The site on this SseB N-terminal domain-containing protein from Flavobacteriaceae asks a binder to handle several kinds of chemistry at once: a greasy helical face, an exposed strand edge, and a second helix that mixes acidic, polar and nonpolar side chains. The binder is an 86-residue miniprotein. All structures and binding changes here come from computer prediction, with nothing measured at the bench.

Target sequence: MEWFGNKNPQLLKAGGTLANILKNYMGIFDKIFGSNKKSIEKNSENPNNTKLIELLEQYGKNQSQENYKKAFDEIVEGNSMLILPSINDGGMDDNWRTLEKESTLKLTSVFDIDGLSVLGVFTSPENLVEWTKKETQYTAMKSKDVIEFCQAQGIDRIVIDSDMPTMFVLERNRENIKTEVIKEDTQVTVGTPINPMAGELLKKLQSNFKKVSVIKEVYHYVMVRNNESILILGFVLDTYTDNSRAASINSVQNSMDGENLELPLEIFLLSDENWYKTVQGIEDSLIYKR

Starting binder: MRLEVDADGPRAAVMRVRDEDGRELARASLEYDPDRDRRILSLGGVPMFSTRRVGGVIEIHFDQDLTRDQVALLQRMYDRMADAMR

In silico complex, binder last:
């Protein structure tokens, strides 16, 4: 009777060679992906939210871009903690230092809002309880680590202290993707692209669209406006809200990293029935259907 | 040192660090396990953690004892490999 089947438990249990290999690899990758060493050494022991809370209160009173940046910079570079509603089967005790082997952390404050993935977090356990109106389990994480975690997990938005004076929203930057609404008195020409997107890019787009619950159909076409050709991705959504717009833009942005298009790309929501019929009539325009 | 990330579509990515002579110094991988519906991050073939997203829950399973700083490092590597798999 085999104890471990296809594994070699003696190599894993010997520990020394495996632990040395992991330590060495961690050290090598830390040189590439590591945090600012000087900052870490100065802030290593006890996270403190006093400065973060002050900056969030300042932003709450005066929502200028300058005050937003001050709060954002403290989140990214400061020594602060965020409280994440969670369940930990492995008994994560009062320390934020070690996560036990074979434990599972379940983060329970992830929401789908019209296709937009949103994580809710808090600056204190007291604020978490105020929001939930009940005793709620949680884990604490350095604020900068929350941001990196969300990027890795495909979270579109982080909401800190929802509905409180210290509320703060972190959004993905979408400045490089223009969205348009066609005004009915504007003369435009639409048609099939002469140089369509590469098949590999189309597969990436389709894969990312599938991850967004609100997306029903996506159309790919060219618009000529003011003698300029523009590549359009036209979206049919279950509902048309600011959140579903953001989710659609983020899905395109997720696909376009490292891609180089000959035409400018714009996103268009096909909420107008007459315009939707026009776009449906463009040969080979449909590139995704749920 | 040079960082190389290679992906096989949405199923897997491998991250390698090489020295100036082309010698491989370290390797990590991110692989989708369809049987468990998990993405598994590994260093040199050794699982470190895996993630699954089910409805309104994100699950993170730890295959090693890890500090929060180590998890943060591995998550940055995860993000880079996940980008390559898109």
């Amino acid at each position: 009777m085999e104890w471990f089947g296809n594994k070699n438990p003696q190599l894993l249990k010997a520990g020394g060679t495996l632990a040395n290999i992991l330590k060495n690899y961690m050290g090598i990758f830390d040189k590439i992906f590591g945090s600012n060493k000087k900052s870490i050494e100065k802030n290593s022991e006890n996270p403190n939210n006093t400065k973060l809370i002050e900056l969030l209160e300042q932003y709450g009173k005066n929502q200028s871009q300058e005050n937003y940046k001050k709060a954002f910079d403290e989140i990214v570079e400061g020594n602060s903690m965020l409280i994440l509603p969670s369940i930990n089967d492995g008994g994560m005790d009062d320390n934020w230092r070690t996560l036990e082997k074979e434990s599972t952390l379940k983060l329970t404050s992830v929401f789908d809002i019209d296709g937009l993935s949103v994580l809710g977090v808090f600056t204190s356990p007291e604020n978490l309880v105020e929001w939930t109106k009940k005793e709620t389990q949680y884990t604490a994480m350095k604020s900068k680590d929350v941001i990196e975690f969300c990027q890795a997990q495909g979270i579109d938005r982080i909401v800190i202290d929802s509905d409180m004076p210290t509320m703060f929203v972190l959004e993905r930057n979408r400045e490089n993707i223009k969205t348009e609404v066609i005004k009915e008195d504007t003369q435009v020409t639409v048609g099939t692209p002469i140089n369509p997107m590469a098949g590999e890019l189309l597969k990436k787009l389709q894969s990312n669209f599938k991850k967004v619950s609100v997306i029903k159909e996506v159309y790919h076409y060219v618009m000529v406006r003011n003698n300029e050709s523009i590549l359009i991705l036209g979206f049919v959504l279950d509902t048309y809200t600011d959140n579903s717009r953001a989710a659609s833009i983020n899905s395109v942005q997720n696909s376009m990293d490292g891609e180089n298009l000959e035409l400018p790309l714009e996103i268009f929501l096909l909420s107008d029935e007459n315009w939707y019929k026009t776009v449906q009539g463009i040969e080979d325009s449909l590139i995704y259907k749920r | 040192m040079r960082l190389e990330v290679d992906a096989d579509g949405p199923r897997a990515a491998v991250m390698r660090v090489r020295d100036e002579d082309g010698r491989e110094l370290a390797r990590a991988s991110l692989e989708y396990d369809p049987d468990r519906d998990r993405r598994i991050l590994s260093l040199g073939g050794v699982p470190m953690f895996s993630t699954r997203r089910v409805g309104g829950v994100i699950e993170i399973h730890f295959d090693q004892d890890l500090t929060r700083d180590q998890v943060a490092l591995l998550q940055r590597m995860y993000d880079r490999m996940a980008d390559a798999m898109r």

Every mutation is in the binder, and each mutant is compared with the baseline, the best design up to that point.

Arg53 to Ser is predicted to diminish binding. From its strand, arginine reaches out to hydrogen bond with target Ser117 and the backbone of target Gln153. Serine makes no lasting contact, probably because it is too short to span the gap. Arg53 stays.

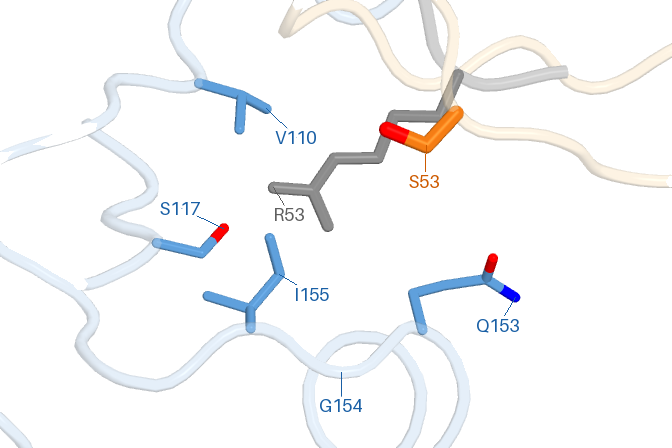
Arg53 to Ser near target Val110, Ser117 and Gln153, with the old side chain gray, the new one orange and target residues blue. The close-ups each come from a single predicted structure, whose polar contacts are dashed; a bond that most other predictions lack is treated as absent in the text.

Asp79 to Ala gives a predicted gain. On the binder's helix, aspartate rests against target Ala152, whereas alanine only grazes that residue and target Glu148. The benefit may come from removing a negative charge from beside a methyl group and a nearby acid. This mutant becomes the baseline.

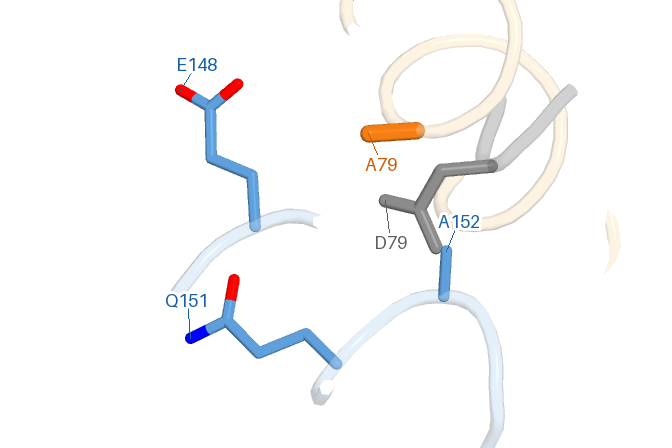
Asp79 to Ala with target Glu148, Gln151 and Ala152.

With Ala26 to Trp, Thr51 to Ser and Ala79 to His, predicted affinity decreases sharply. Trp26 meets the same target residues as alanine did (Tyr25, Ile28 and Phe29), Ser51 hydrogen bonds to target Gln153, and His79 lies against target Gln151 and Ala152. However, binder Met1, Val17 and Leu43 each lose some packing on the target's helical face. The bulky indole may wedge the sheet away, but the mutations cannot be judged separately. None is kept.

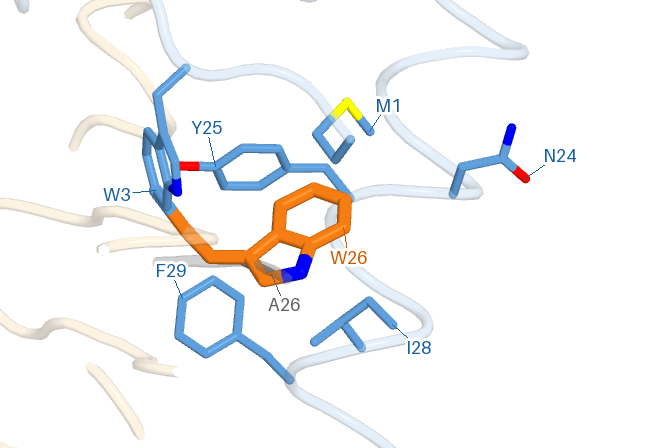
Ala26 to Trp among target Tyr25, Ile28 and Phe29.

Pro10 to His, Gly44 to Tyr and Phe62 to Asn leave predicted binding about the same. In the loops, His10 reaches target Lys204 and Tyr44 settles on target Tyr25, which loses its contact with binder Ala26 and Leu43. Asn62 preserves the backbone pairing with target Glu102 and Ser103 and adds a hydrogen bond to Ser103. Contacts seem to be traded, and the baseline stands.

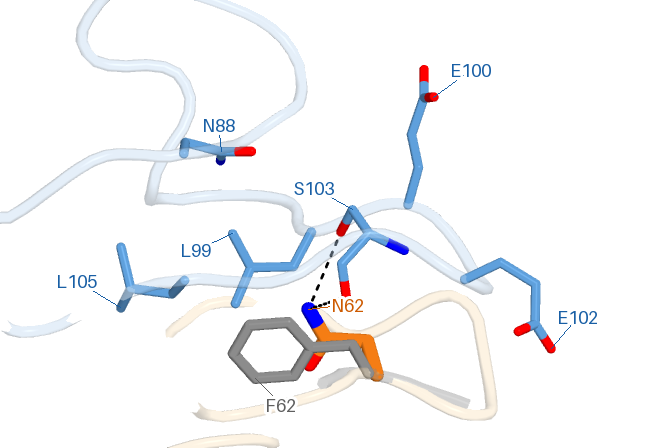
Phe62 to Asn beside target Leu99, Glu102, Ser103 and Leu105.

Gly56 to Asn, Met77 to Leu and Tyr78 to Trp together are predicted to boost binding. Where the loop glycine hardly met the target, Asn56 pairs backbone to backbone with target Val110 and leans on target Phe111. Leu77 takes over methionine's contact with target Phe29 and Phe33. Trp78 still covers target Ala152, but also hydrogen bonds to its backbone and packs against target Gln153. Longer strand pairing and the broader ring are both plausible contributors, though neither is tested alone. All three enter the baseline.

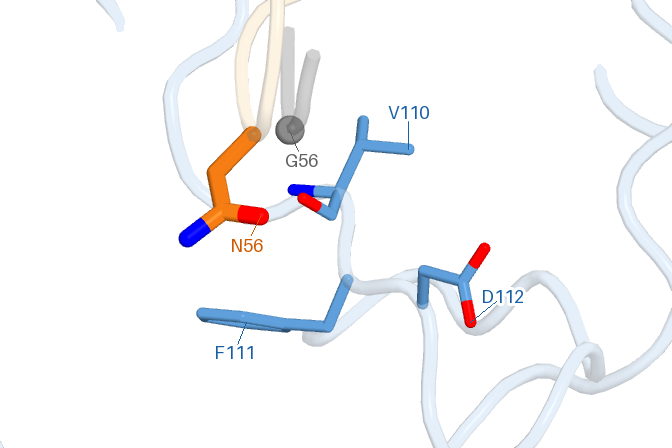
Gly56 to Asn alongside target Val110, Phe111 and Asp112.

His61 to Arg brings no real predicted change. On the binder's edge strand, histidine hydrogen bonds to target Glu102 and Thr104, while arginine merely brushes them. Those bonds appear dispensable, or the positive charge near the glutamate may compensate. His61 remains.

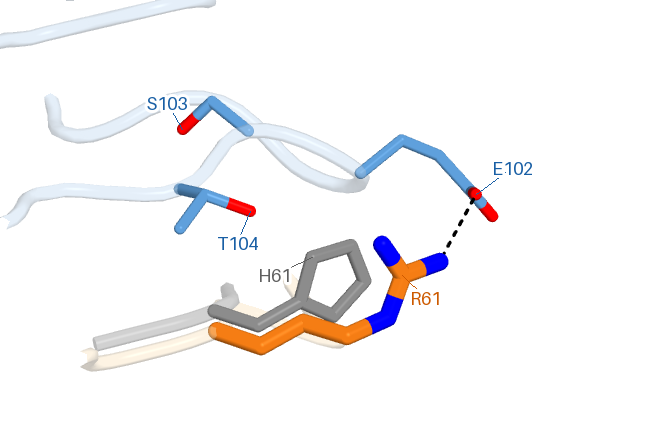
His61 to Arg opposite target Glu102, Ser103 and Thr104.

Thr67 to Asp is neutral in the prediction. This loop threonine only skims target Arg97 and Thr98, and aspartate skims Thr98 without forming a salt bridge to the arginine. It is not adopted.

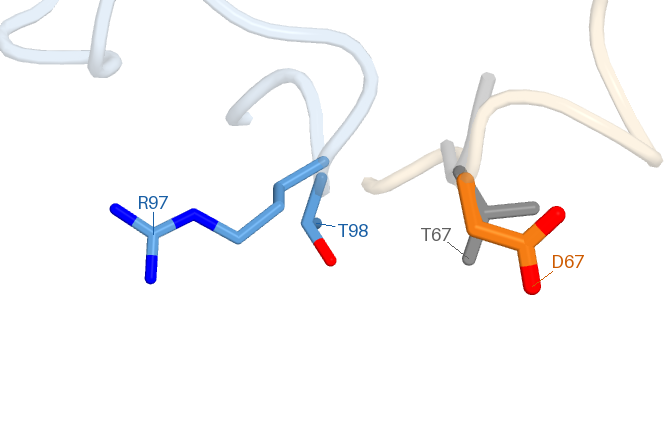
Thr67 to Asp near target Arg97 and Thr98.

Combining Gly44 to Pro, Thr67 to Asp and Ala79 to Lys produces a large predicted loss. In the baseline, these positions lie by target Tyr25, Thr98 and Ala152, respectively. The mutant cannot be placed reliably on the target, so there are no new contacts to explain the result. It is dropped.

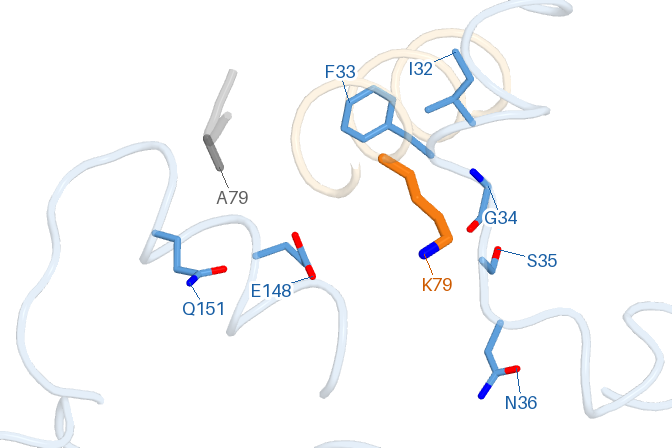
Ala79 to Lys, laid onto the earlier design's pose, near target Phe33, Glu148 and Gln151.

For Ser42 to Arg, predicted affinity holds level. Neither side chain engages the target consistently from this strand position, so the added charge apparently finds no partner. Ser42 stays.

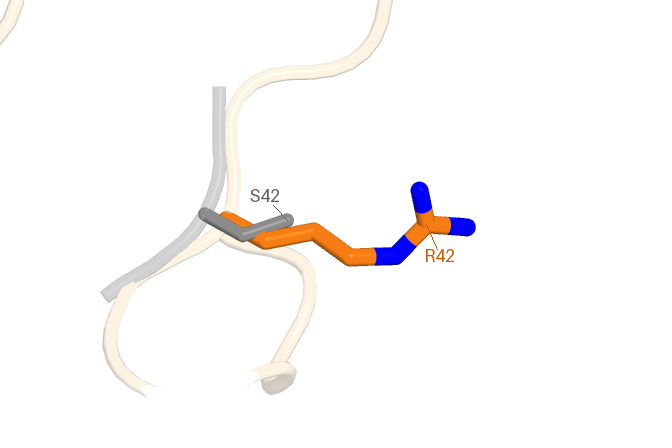
Ser42 to Arg, with no target residue close enough to be drawn.

Gln75 to Trp makes little predicted difference. Both helix side chains lie on target Phe149 and Ala152, but tryptophan gives up the hydrogen bond to target Gln153. Binder Ile60 and Trp78 also shed packing in this area while Ile58 gains some, suggesting that the ring rearranges an already filled space. Gln75 is retained.

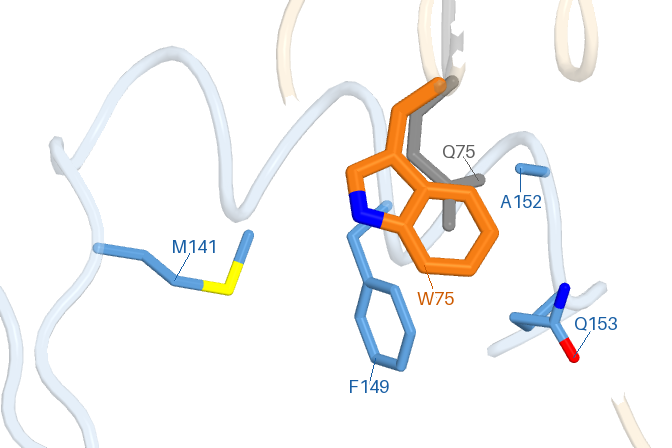
Gln75 to Trp against target Phe149, Ala152 and Gln153.

Met15 to Leu, Gly44 to Pro and His61 to Arg are predicted to diminish binding severely. Met15 had touched target Phe29 and Phe33, and His61 the target's strand edge, but the mutant yields no trustworthy binding arrangement to inspect. Proline at 44, which restricts the loop backbone, is shared with the earlier mutant that could not be placed, though this does not establish a cause. The baseline is unchanged.

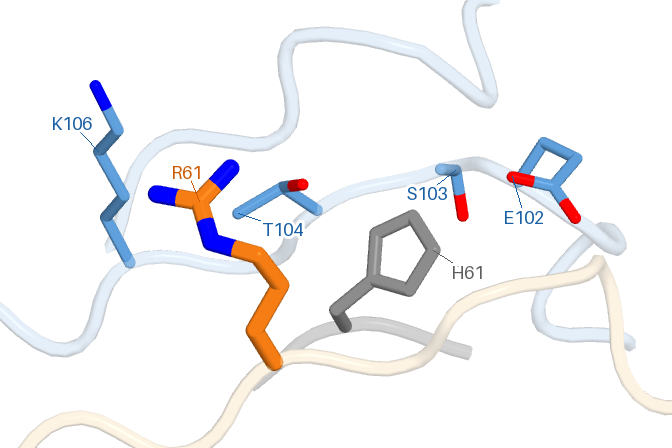
His61 to Arg, laid onto the earlier design's pose, by target Glu102, Thr104 and Lys106.

His61 to Arg, Gln75 to Trp and Met85 to Leu amount to neither a predicted gain nor a loss. Arg61 again loosens from target Glu102 and Thr104. Trp75 loses the hydrogen bond to target Gln153 and spreads over target Glu148, Phe149 and Ala152. Position 85, at the helix end, stays clear of the target either way. None is carried forward.

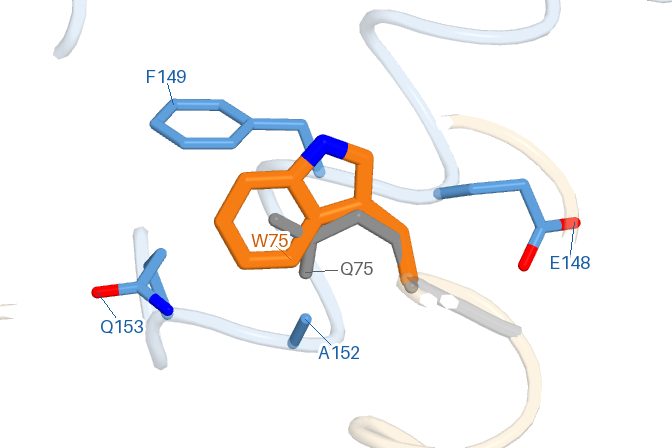
Gln75 to Trp with target Glu148, Phe149, Ala152 and Gln153.

Ile60 to Val leaves predicted affinity essentially where it was. The shorter side chain no longer packs against target Leu107 and Phe149, but the backbone bond to target Leu105 survives, and may be what matters more here. Ile60 stays.

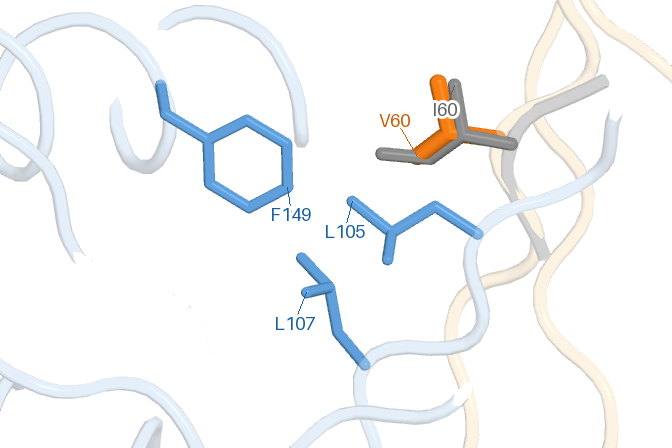
Ile60 to Val near target Leu105, Leu107 and Phe149.

With Gly44 to Pro, Gln75 to Trp and Ala79 to Lys, predicted binding is about unchanged. Pro44 rests on target Tyr25, Trp75 covers target Phe149, Ala152 and Gln153, and Lys79 extends from target Ala152 to Gln151. So neither Pro44 nor Lys79 is always harmful, and the earlier large losses seem to depend on the combination. The baseline stands.

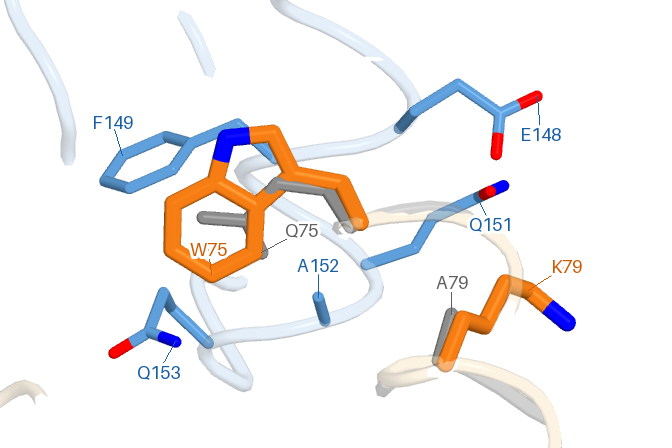
Gln75 to Trp and Ala79 to Lys around target Glu148, Phe149, Gln151, Ala152 and Gln153.

Arg86 to Ile has no appreciable predicted effect. The terminal arginine touches target Asn254, whereas isoleucine only grazes target Lys204 and Ser207. This peripheral contact probably contributes little, and the mutation is set aside.

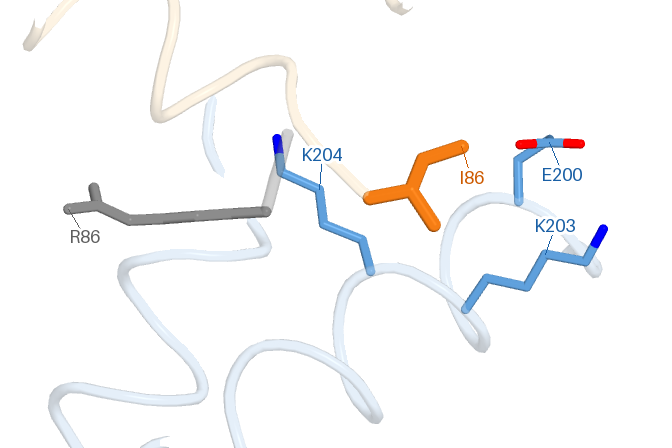
Arg86 to Ile, with the old binder laid onto the new pose, near target Glu200, Lys203 and Lys204.

Gln64 to Asp, Arg68 to Ile and Leu77 to Ala also leave predicted affinity steady. Asp64 largely withdraws from target Leu22, and Ala77 keeps target Phe33 but loses Phe29. Ile68 forfeits arginine's hydrogen bonds to target Trp96, Thr139 and Ala140, while keeping the backbone bond to target Arg97 and packing against target Leu99. That nonpolar contact may compensate, but the contacts do not fully explain the tolerance. None is kept.

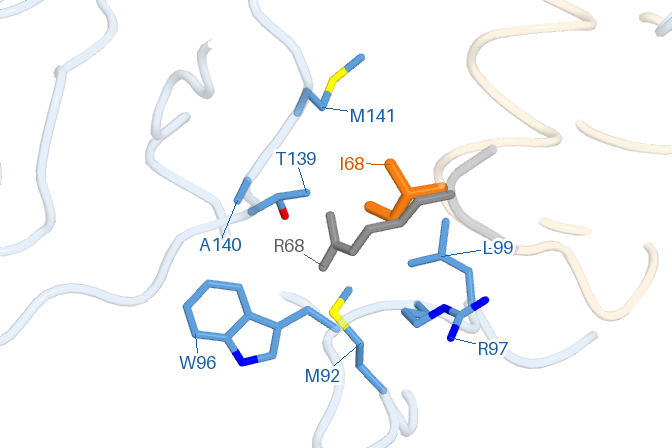
Arg68 to Ile among target Trp96, Arg97, Leu99, Thr139 and Ala140.

Met15 to Leu, on its own, is predicted to bind much like the baseline. Leucine offers a similar nonpolar surface from the sheet to target Phe29 and Phe33, so this swap alone does not account for the earlier large loss. Met15 remains.

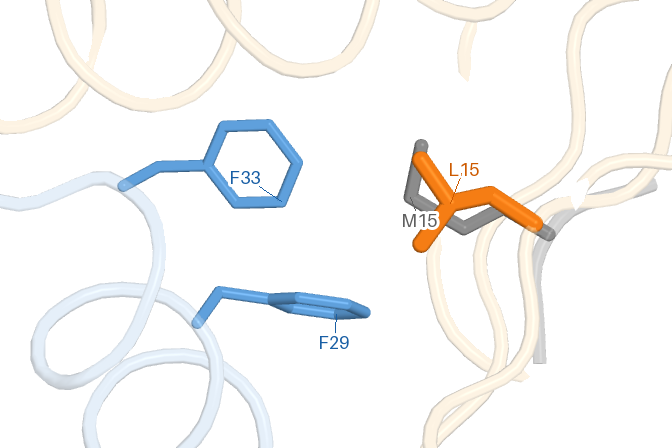
Met15 to Leu facing target Phe29 and Phe33.

The best design carries Gly56 to Asn, Met77 to Leu, Tyr78 to Trp and Asp79 to Ala. Its modelled interface is confident, and its predicted binding exceeds that of the start.

Final binder: MRLEVDADGPRAAVMRVRDEDGRELARASLEYDPDRDRRILSLGGVPMFSTRRVGNVIEIHFDQDLTRDQVALLQRLWARMADAMR

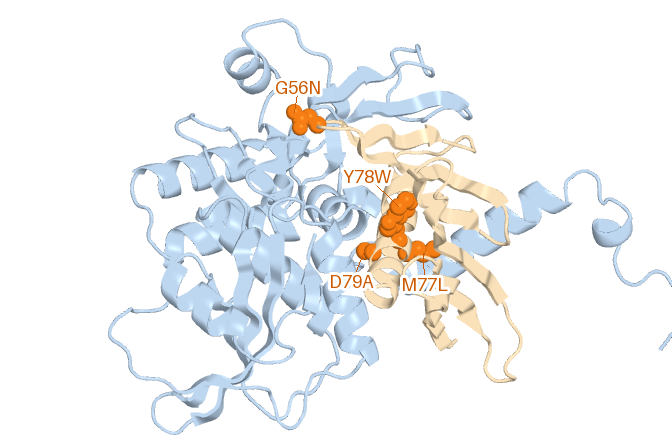
The final complex, with the target pale blue, the binder pale orange and side chains that differ from the start as orange spheres.

For this target, the predictions favor a nonpolar surface over its Leu22, Tyr25, Met26, Ile28, Phe29 and Phe33, supplied by binder positions such as 15, 17, 26, 43, 73 and 77. They also favor backbone pairing of binder residues 56 to 62 with the target's edge from Glu102 to Val110, where side chains at 60, 61 and 62 have some freedom. Position 53 does better with arginine, which reaches target Ser117, than with short serine. Near target Glu148 and Ala152, alanine is preferred to aspartate at binder position 79, and Trp78 belongs to the favorable set with Asn56 and Leu77.

Extra bulk at 75 and the changes tried at 42, 67 and 86 bring no predicted benefit. The predictions argue against shortening Arg53 to serine or restoring the acid at 79, and suggest caution with tryptophan at 26 and proline at 44, although those suspicions rest only on combined mutations.